# Mutating a minibinder against 6-carboxytetrahydropterin synthase

We began with a helical minibinder of 66 residues, modelled against bacterial 6-carboxytetrahydropterin synthase. Every structure and effect described here was computed, and none was confirmed by experiment.

Target sequence: MNSTRSIFITFQREGIHCWPDAIQHQGVEFLAHPHRHMFHFKVELEVKHNDREVEFILLKRELSGLYDEGVLKLDKKSCEMLAEELVGYVVNHYPCRRLAVEVSEDGENGARILCNT

Starting binder: MSEKGLSREEKIERLAKRARKAIKRLRKAGEEEIDYAGIAVKLRDKSDLPLSAYFELLDAIKKLEQ

Co-folded model of the target and the binder:
Amino acid sequence: MNSTRSIFITFQREGIHCWPDAIQHQGVEFLAHPHRHMFHFKVELEVKHNDREVEFILLKRELSGLYDEGVLKLDKKSCEMLAEELVGYVVNHYPCRRLAVEVSEDGENGARILCNT
Amino acid sequence: MSEKGLSREEKIERLAKRARKAIKRLRKAGEEEIDYAGIAVKLRDKSDLPLSAYFELLDAIKKLEQ
Repeated sequence: MNSTRSIFITFQREGIHCWPDAIQHQGVEFLAHPHRHMFHFKVELEVKHNDREVEFILLKRELSGLYDEGVLKLDKKSCEMLAEELVGYVVNHYPCRRLAVEVSEDGENGARILCNT
Repeated sequence: MSEKGLSREEKIERLAKRARKAIKRLRKAGEEEIDYAGIAVKLRDKSDLPLSAYFELLDAIKKLEQ
């Protein structure tokens, strides 16, 4: 097959994180202190046929449910780390599929992981 | 298989310790790559912890492995 069929879902969660090592990086030292973003999550998941093999409202409820604890307390976690841990969850529930996970700060800057489960 | 009457934090601690034992056995058996996420998925699925506890459990497992 020359194409891949995917569904996608998005959701947002407010979170607080920091980068303690930022004190060593001139111009961005402020990142070392706890700070708040609206984190945007996007998940693209390959589906095996075109009639709701994986229903995206249900997928959205499941994946956003991992984050149902109010403002996320992310400590030192980066967008890359958030994307990686979400990938880990998804690959263990939806095997043998192409997967893309994106986590961004305020919809502006972020990290993206593209993989096969 | 969580014990009744335990707090969420106590359940997570017990599951994380169980995961640590399983990981030690896997490493003694020659396993080079440990799928922490898969272990956390399996343990949470068999417990009465809510889905929102998944990352807390995963983090606890990784912390004991440091």

The binder's third helix made most of the contacts. Its Leu51, Tyr54 and Phe55 lay against a largely nonpolar target patch around Leu66, Tyr67 and Tyr89, while Ser52 met the acidic loop at target Asp68 and Glu69. Binder Asp59 formed a salt bridge with target Lys77, although it also sat near the like charge of target Glu85. From the second helix, Ala37 rested on target Gly88, and Val41 on target Asn92 and His93.

We compared each variant with the reference, the best design up to that point. Mutations were carried forward only when a variant became the new reference.

## 1. p.Arg8Ala

Arg8, on the binder's first helix, formed a salt bridge with target Glu69. Cutting it back to alanine left predicted affinity essentially unchanged, and the starting design remained the reference. The alanine had no stable partner, binder Ser52 let go of the acidic loop, and binder Phe55 reached target Leu86. The bridge apparently contributed little, as is common for charge pairs exposed to water.

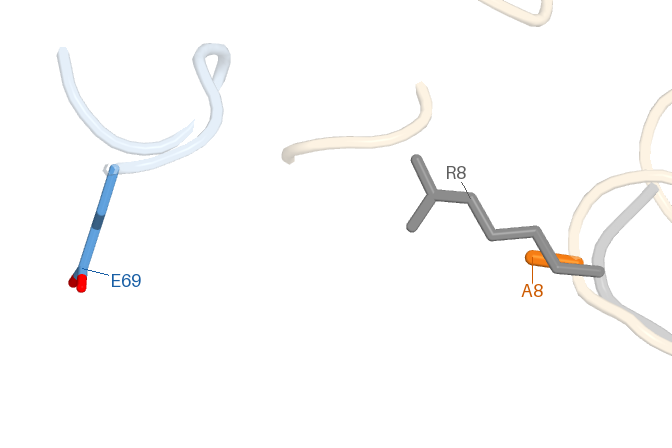
The p.Arg8Ala mutation near target Glu69, with the old side chain in gray, the new one in orange and target residues in blue. Dashes in these pictures mark polar contacts in a single prediction; the text follows the consensus of the predictions, so the two can differ.

## 2. p.Tyr54Arg

On the third helix, Tyr54 leaned against target Leu66 and Tyr89. With arginine in its place, predicted affinity was far lower. The complex could no longer be modelled reliably, so we had no new contacts to inspect. A flexible, charged chain was probably a poor substitute for a flat ring on this surface.

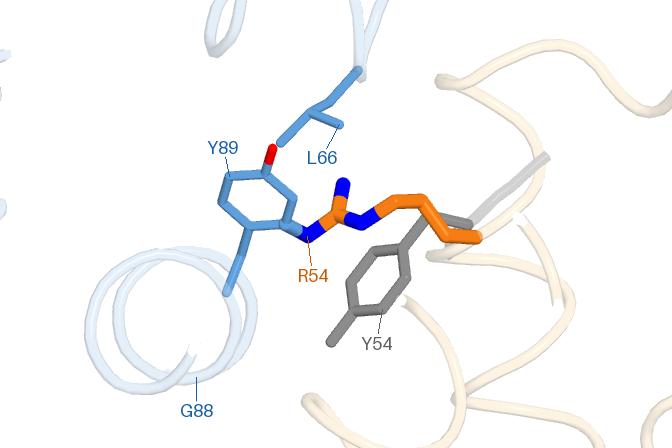
The p.Tyr54Arg mutation beside target Leu66, Gly88 and Tyr89.

## 3. p.Leu51Met and p.Phe55Trp

Leu51 covered target Glu62, Gly65, Leu66 and Tyr89, and Phe55 lay against target Leu66, Tyr67 and Glu85. Changing them to methionine and tryptophan was predicted to weaken binding. Met51 no longer reached Glu62. Trp55 kept the old partners and added a hydrogen bond to the Leu66 backbone, while binder Asp45 gained one to target His93. The longer side chains may have fitted less comfortably despite those bonds, but we could not separate their effects.

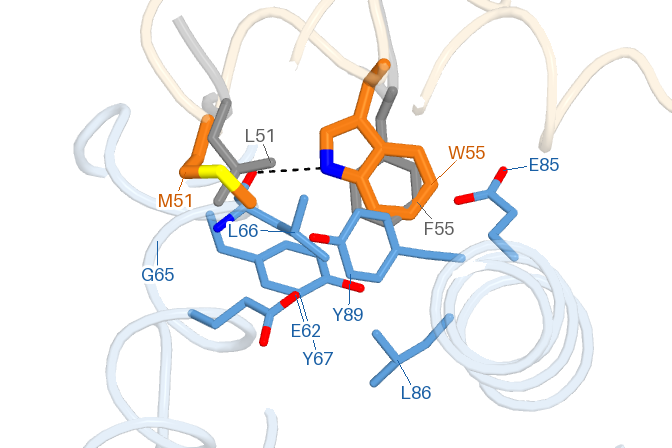
The p.Leu51Met and p.Phe55Trp mutations among target Glu62, Gly65, Leu66, Tyr67, Glu85 and Tyr89.

## 4. p.Ser52Asn

Ser52 touched target Asp68 and Glu69, hydrogen bonding to the latter. Asparagine here brought a predicted gain, and this variant became the reference. Asn52 hydrogen bonded to Asp68, and its backbone bonded to the backbone of target Gly65. That arrangement probably seated the third helix better, even though binder Arg8 lost its salt bridge and binder Glu56 came near the like charge of Asp68.

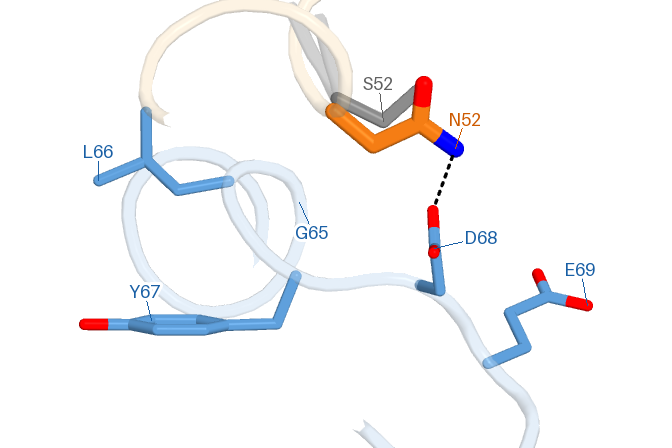
The p.Ser52Asn mutation beside target Gly65, Asp68 and Glu69.

## 5. p.Val41Leu and p.Phe55Glu

In the new reference, Val41 rested on target Tyr89 and His93, and Phe55 still met target Leu66, Tyr67 and Glu85. Introducing leucine and glutamate caused a large predicted loss. No dependable binding mode emerged. Putting a negative charge on a nonpolar patch next to Glu85 was a plausible cause, although the leucine could have contributed too.

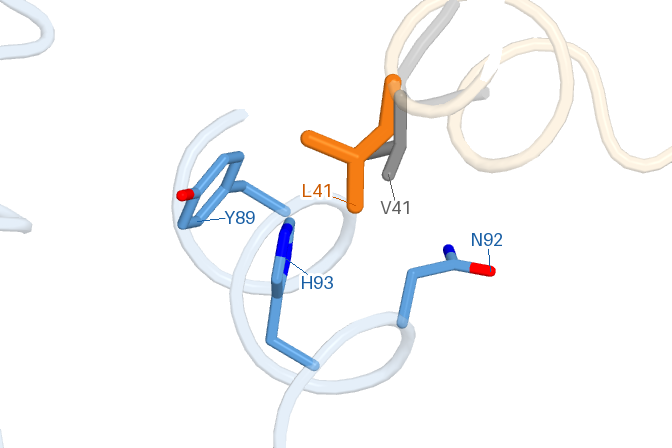
The p.Val41Leu mutation near target Tyr89, Asn92 and His93, with the variant overlaid on the earlier design's pose.

## 6. p.Phe55Gln

This variant changed Phe55 alone, replacing the ring that lay on target Leu66, Tyr67 and Glu85 with a neutral amide. It was predicted to bind much more weakly. The binder's placement became uncertain even without an added charge, which suggested that the site depended on the broad, nonpolar face of phenylalanine.

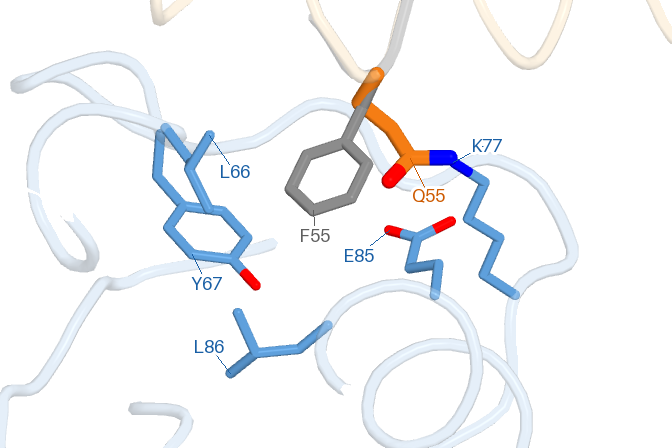
The p.Phe55Gln mutation near target Leu66, Tyr67 and Glu85, superimposed on the earlier design's pose.

## 7. p.Ala37Leu and p.Phe55His

Ala37 sat against target Gly88, and Phe55 against the patch at target Leu66 and Tyr67. With leucine and histidine at these positions, predicted affinity decreased sharply. The complex had no trustworthy geometry. Leucine may have crowded the close approach to glycine, or histidine may have been too small and polar to replace phenylalanine.

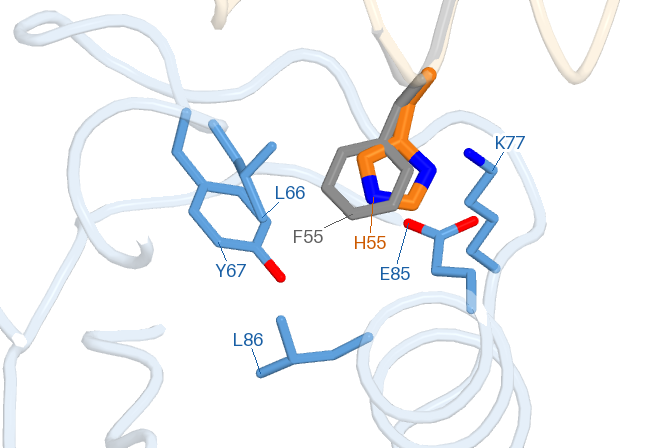
The p.Phe55His mutation near target Leu66, Tyr67 and Glu85, shown on the earlier design's pose.

## 8. p.Val41Tyr

Tyrosine replaced the compact Val41, which touched target Tyr89 and His93. The result was a large predicted loss. We obtained no reliable arrangement of the two proteins, perhaps because a long, rigid ring could not fit where the second helix approached the target.

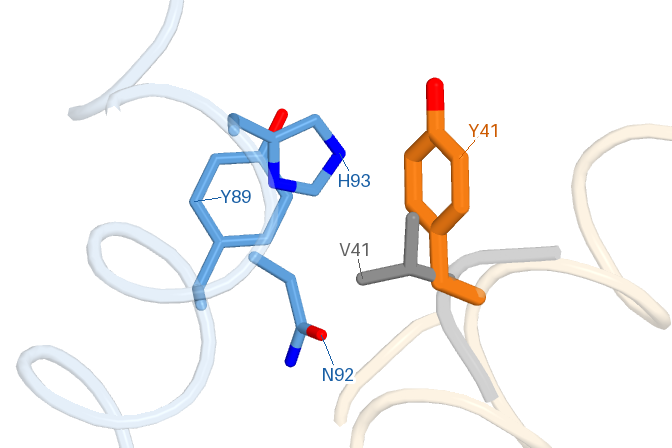
The p.Val41Tyr mutation beside target Tyr89, Asn92 and His93.

## 9. p.Arg8Asn

By now, Arg8 only grazed target Asp68. Changing it to asparagine was predicted to weaken binding. Asn8 made no lasting contact, and binder Asn52 exchanged its backbone bond with target Gly65 for a bond to the Asp68 backbone. Since alanine had been tolerated earlier, the cause may have been this indirect shift, or asparagine's poor helix-forming tendency.

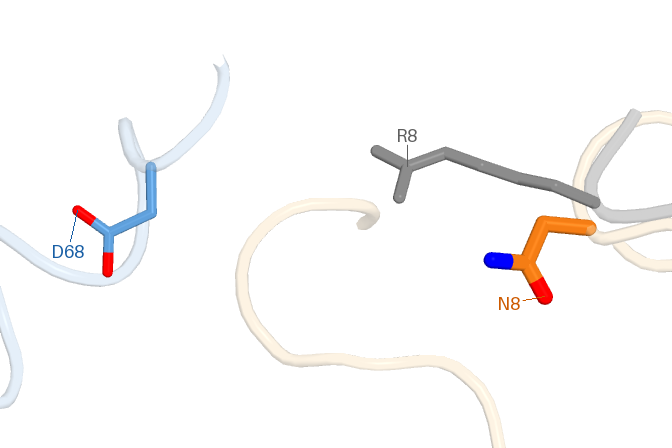
The p.Arg8Asn mutation near target Asp68.

## 10. p.Tyr54Leu

Leucine took the place of Tyr54, whose ring lay on target Leu66 and Tyr89. Predicted affinity was much lower. As with arginine, the binder found no well-defined position. Being hydrophobic was apparently insufficient here, and the flat shape of a ring seemed to matter.

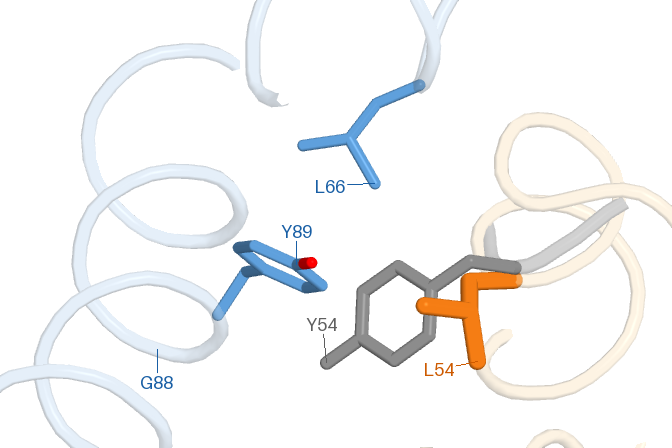
The p.Tyr54Leu mutation near target Leu66, Gly88 and Tyr89, overlaid on the earlier design's pose.

## 11. p.Val41Trp and p.Phe55Asn

Tryptophan replaced Val41, beside target Tyr89 and His93, and asparagine replaced Phe55, beside target Leu66, Tyr67 and Glu85. The pair was predicted to weaken binding greatly. The modelled complex was too uncertain to interpret. Either mutation could have sufficed, since a bulky ring at 41 and an amide at 55 had each brought large predicted losses alone.

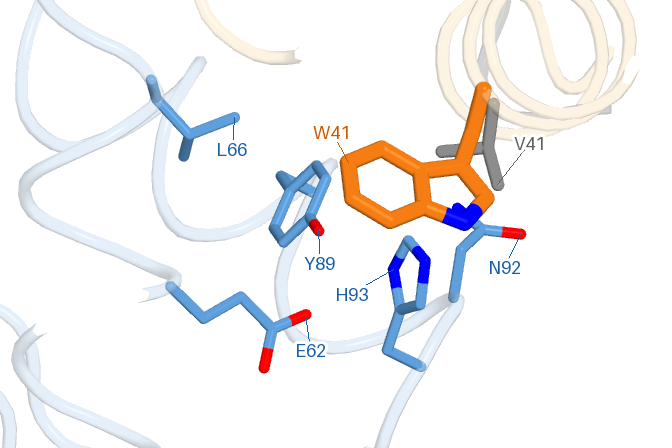
The p.Val41Trp mutation near target Tyr89, Asn92 and His93, superimposed on the earlier design's pose.

## 12. p.Asp35Ala and p.Phe55Ala

Asp35, in a binder loop, brushed target Asn92, while Phe55 covered target Leu66, Tyr67 and Glu85. When both became alanine, predicted affinity decreased steeply. No convincing docked structure remained. Removing the ring probably left the nonpolar patch uncovered, but losing the aspartate may also have mattered.

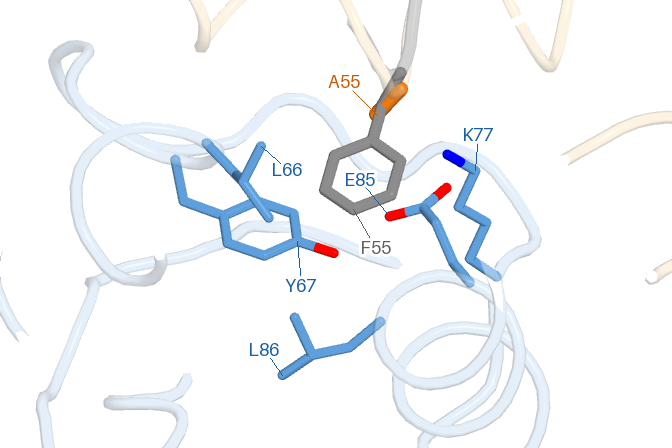
The p.Phe55Ala mutation beside target Leu66, Tyr67 and Glu85.

## 13. p.Asp45Glu

Asp45, on the second helix, made only a glancing contact with target His93. With glutamate there, predicted affinity was higher, and the new reference carried both Asn52 and Glu45. Glu45 formed a hydrogen bond with His93. Its extra methylene probably brought the carboxylate within comfortable reach, and glutamate also tends to suit a helix better than aspartate.

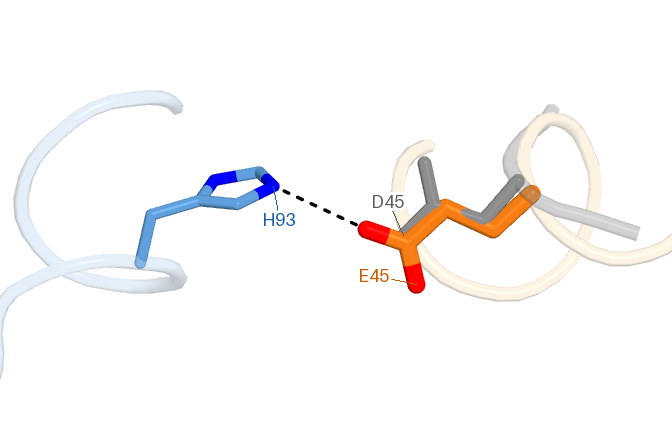
The p.Asp45Glu mutation beside target His93.

## 14. p.Val41His

Val41, still nestled against target Tyr89 and His93, was changed to histidine. This variant was predicted to bind far more weakly. His41 touched His93 but not Tyr89, and binder Glu45 lost its hydrogen bond. A polar ring seemed unable to fill the space as the branched aliphatic side chain had.

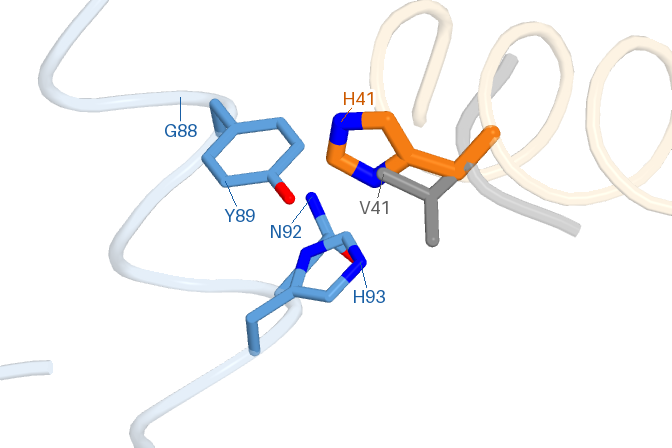
The p.Val41His mutation among target Gly88, Tyr89, Asn92 and His93.

## 15. p.Val41Tyr with Glu45 present

Tyrosine again replaced Val41 at target Tyr89 and His93, this time in the reference containing Glu45. The predicted loss was large. Tyr41 kept both partners, but binder Glu45 lost its bond to His93 and binder Leu51 left target Glu62. Binder Asn52 switched its hydrogen bond to the backbone of target Asp68, and binder Arg8 regained its salt bridge. These scattered changes suggested that the ring fitted only by shifting the binder.

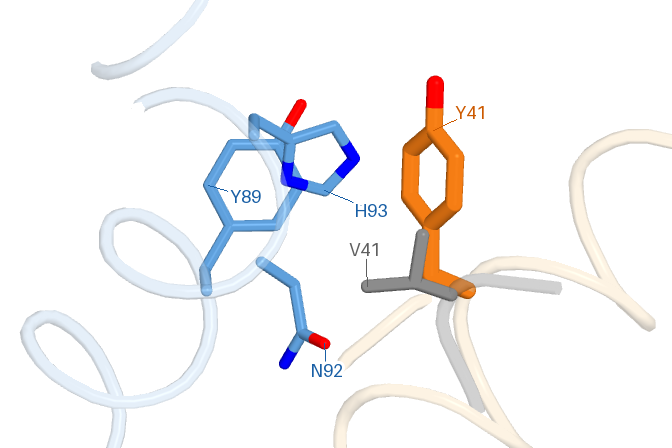
The p.Val41Tyr mutation near target Tyr89, Asn92 and His93.

## 16. p.Leu51Val

Leu51 spanned target Glu62, Gly65, Leu66 and Tyr89. Shortening it to valine decreased predicted affinity. Val51 merely skimmed Gly65 and Leu66, so it was probably too short to fill the site. New contacts elsewhere, from binder Asp35 to target Asn92 and from binder Phe55 to target Leu86, did not compensate.

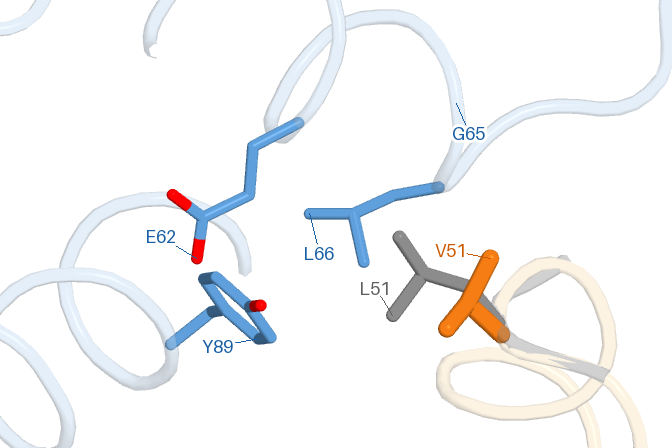
The p.Leu51Val mutation among target Glu62, Gly65, Leu66 and Tyr89.

## 17. p.Val41Ile and p.Tyr54His

Val41 touched target Tyr89 and His93, and Tyr54 touched target Leu66 and Tyr89. Isoleucine and histidine at these positions were together predicted to strengthen binding, and both entered the reference. Ile41 kept valine's partners and added target Asn92, while His54 preserved the tyrosine's contacts. Binder Asp35 gained a hydrogen bond to Asn92, although Glu45 lost its bond to His93 and Leu51 left target Glu62.

Isoleucine may have filled a little more space while keeping valine's branched shape, and histidine retained a flat ring. Neither was tested alone, so the credit belonged to the pair.

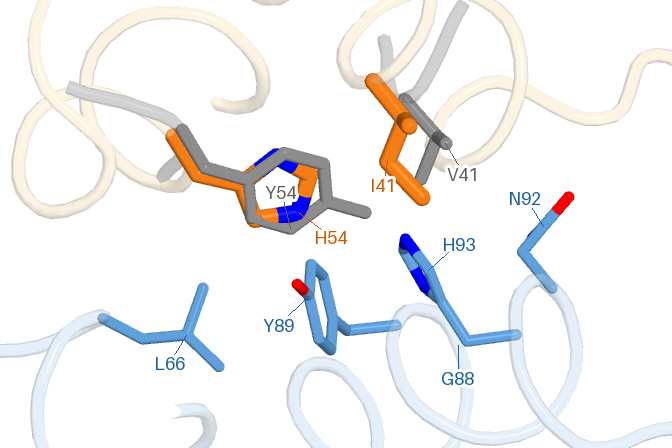
The p.Val41Ile and p.Tyr54His mutations among target Leu66, Gly88, Tyr89, Asn92 and His93.

## 18. p.Gly38Arg

Gly38, on the second helix, scarcely reached target Asn92. Arginine there made no appreciable difference to predicted affinity, and the reference kept its glycine. Arg38 did lie against Asn92, but the contact may have been worth no more than the cost of restraining a long, flexible side chain.

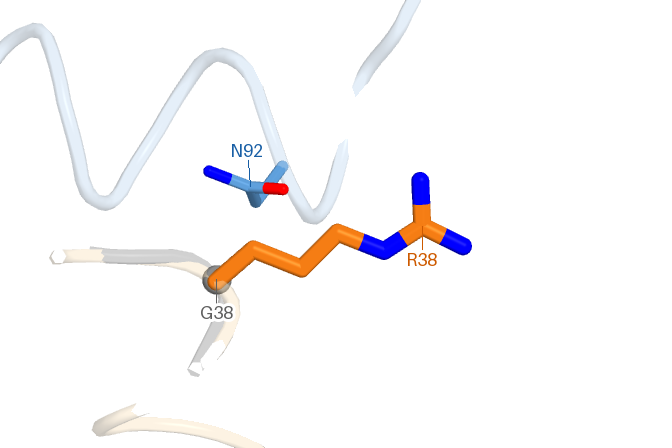
The p.Gly38Arg mutation beside target Asn92.

## 19. p.Asp35Val

Asp35 now hydrogen bonded to target Asn92 from its loop. Replacing it with valine was predicted to weaken binding severely. Val35 could not make that bond and only brushed Asn92, while binder Ala37 came away from target Gly88. Binder Asn52 gained a bond to the backbone of target Asp68. The aspartate probably helped hold the start of the second helix against the target.

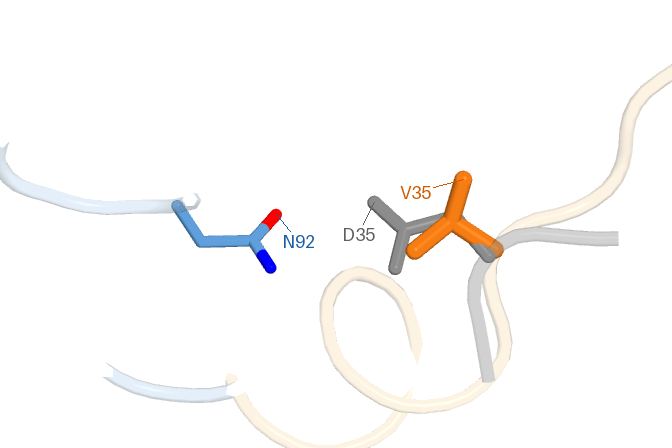
The p.Asp35Val mutation beside target Asn92.

## The resulting design

The best design overall was variant 17, carrying p.Val41Ile, p.Asp45Glu, p.Ser52Asn and p.Tyr54His. Its predicted affinity was far higher than that of the starting binder, and its interface was modelled with confidence.

Final binder: MSEKGLSREEKIERLAKRARKAIKRLRKAGEEEIDYAGIAIKLREKSDLPLNAHFELLDAIKKLEQ

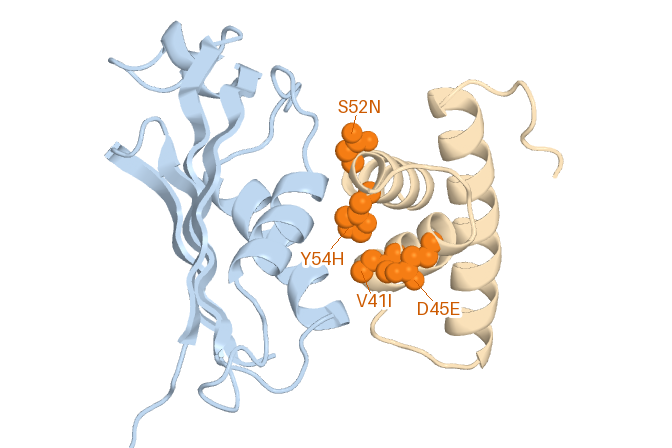
The whole final complex, with the target in pale blue, the binder in pale orange and the side chains that differ from the start as orange spheres.

## What this target wanted from a binder

The predictions favored a close fit around target Leu66, Tyr67 and Tyr89, supplied by binder positions 51, 54 and 55. Leucine suited 51, where valine fell short. Position 54 accepted a flat ring, either tyrosine or, alongside Ile41, histidine, but neither arginine nor leucine. Every variant that replaced Phe55 had lower predicted affinity, although only glutamine was tested alone.

Against target Tyr89, Asn92 and His93, the predictions favored a compact, beta-branched residue at binder position 41, valine or isoleucine. Nearby, the small Ala37 stayed close to target Gly88.

At the edges, they favored Asp35, bonded to target Asn92, and Asn52, whose backbone met that of target Gly65. Glutamate was preferred to aspartate at 45, although its hydrogen bond did not persist. Binder Asp59 kept its salt bridge with target Lys77, but its value was never tested.

The changes to avoid, by these predictions, were rings at 41, small or polar residues at 55, loss of the ring at 54 and loss of the aspartate at 35. Additional contacts did not by themselves raise predicted affinity, and the favored mutations were all modest changes that kept the central packing in place.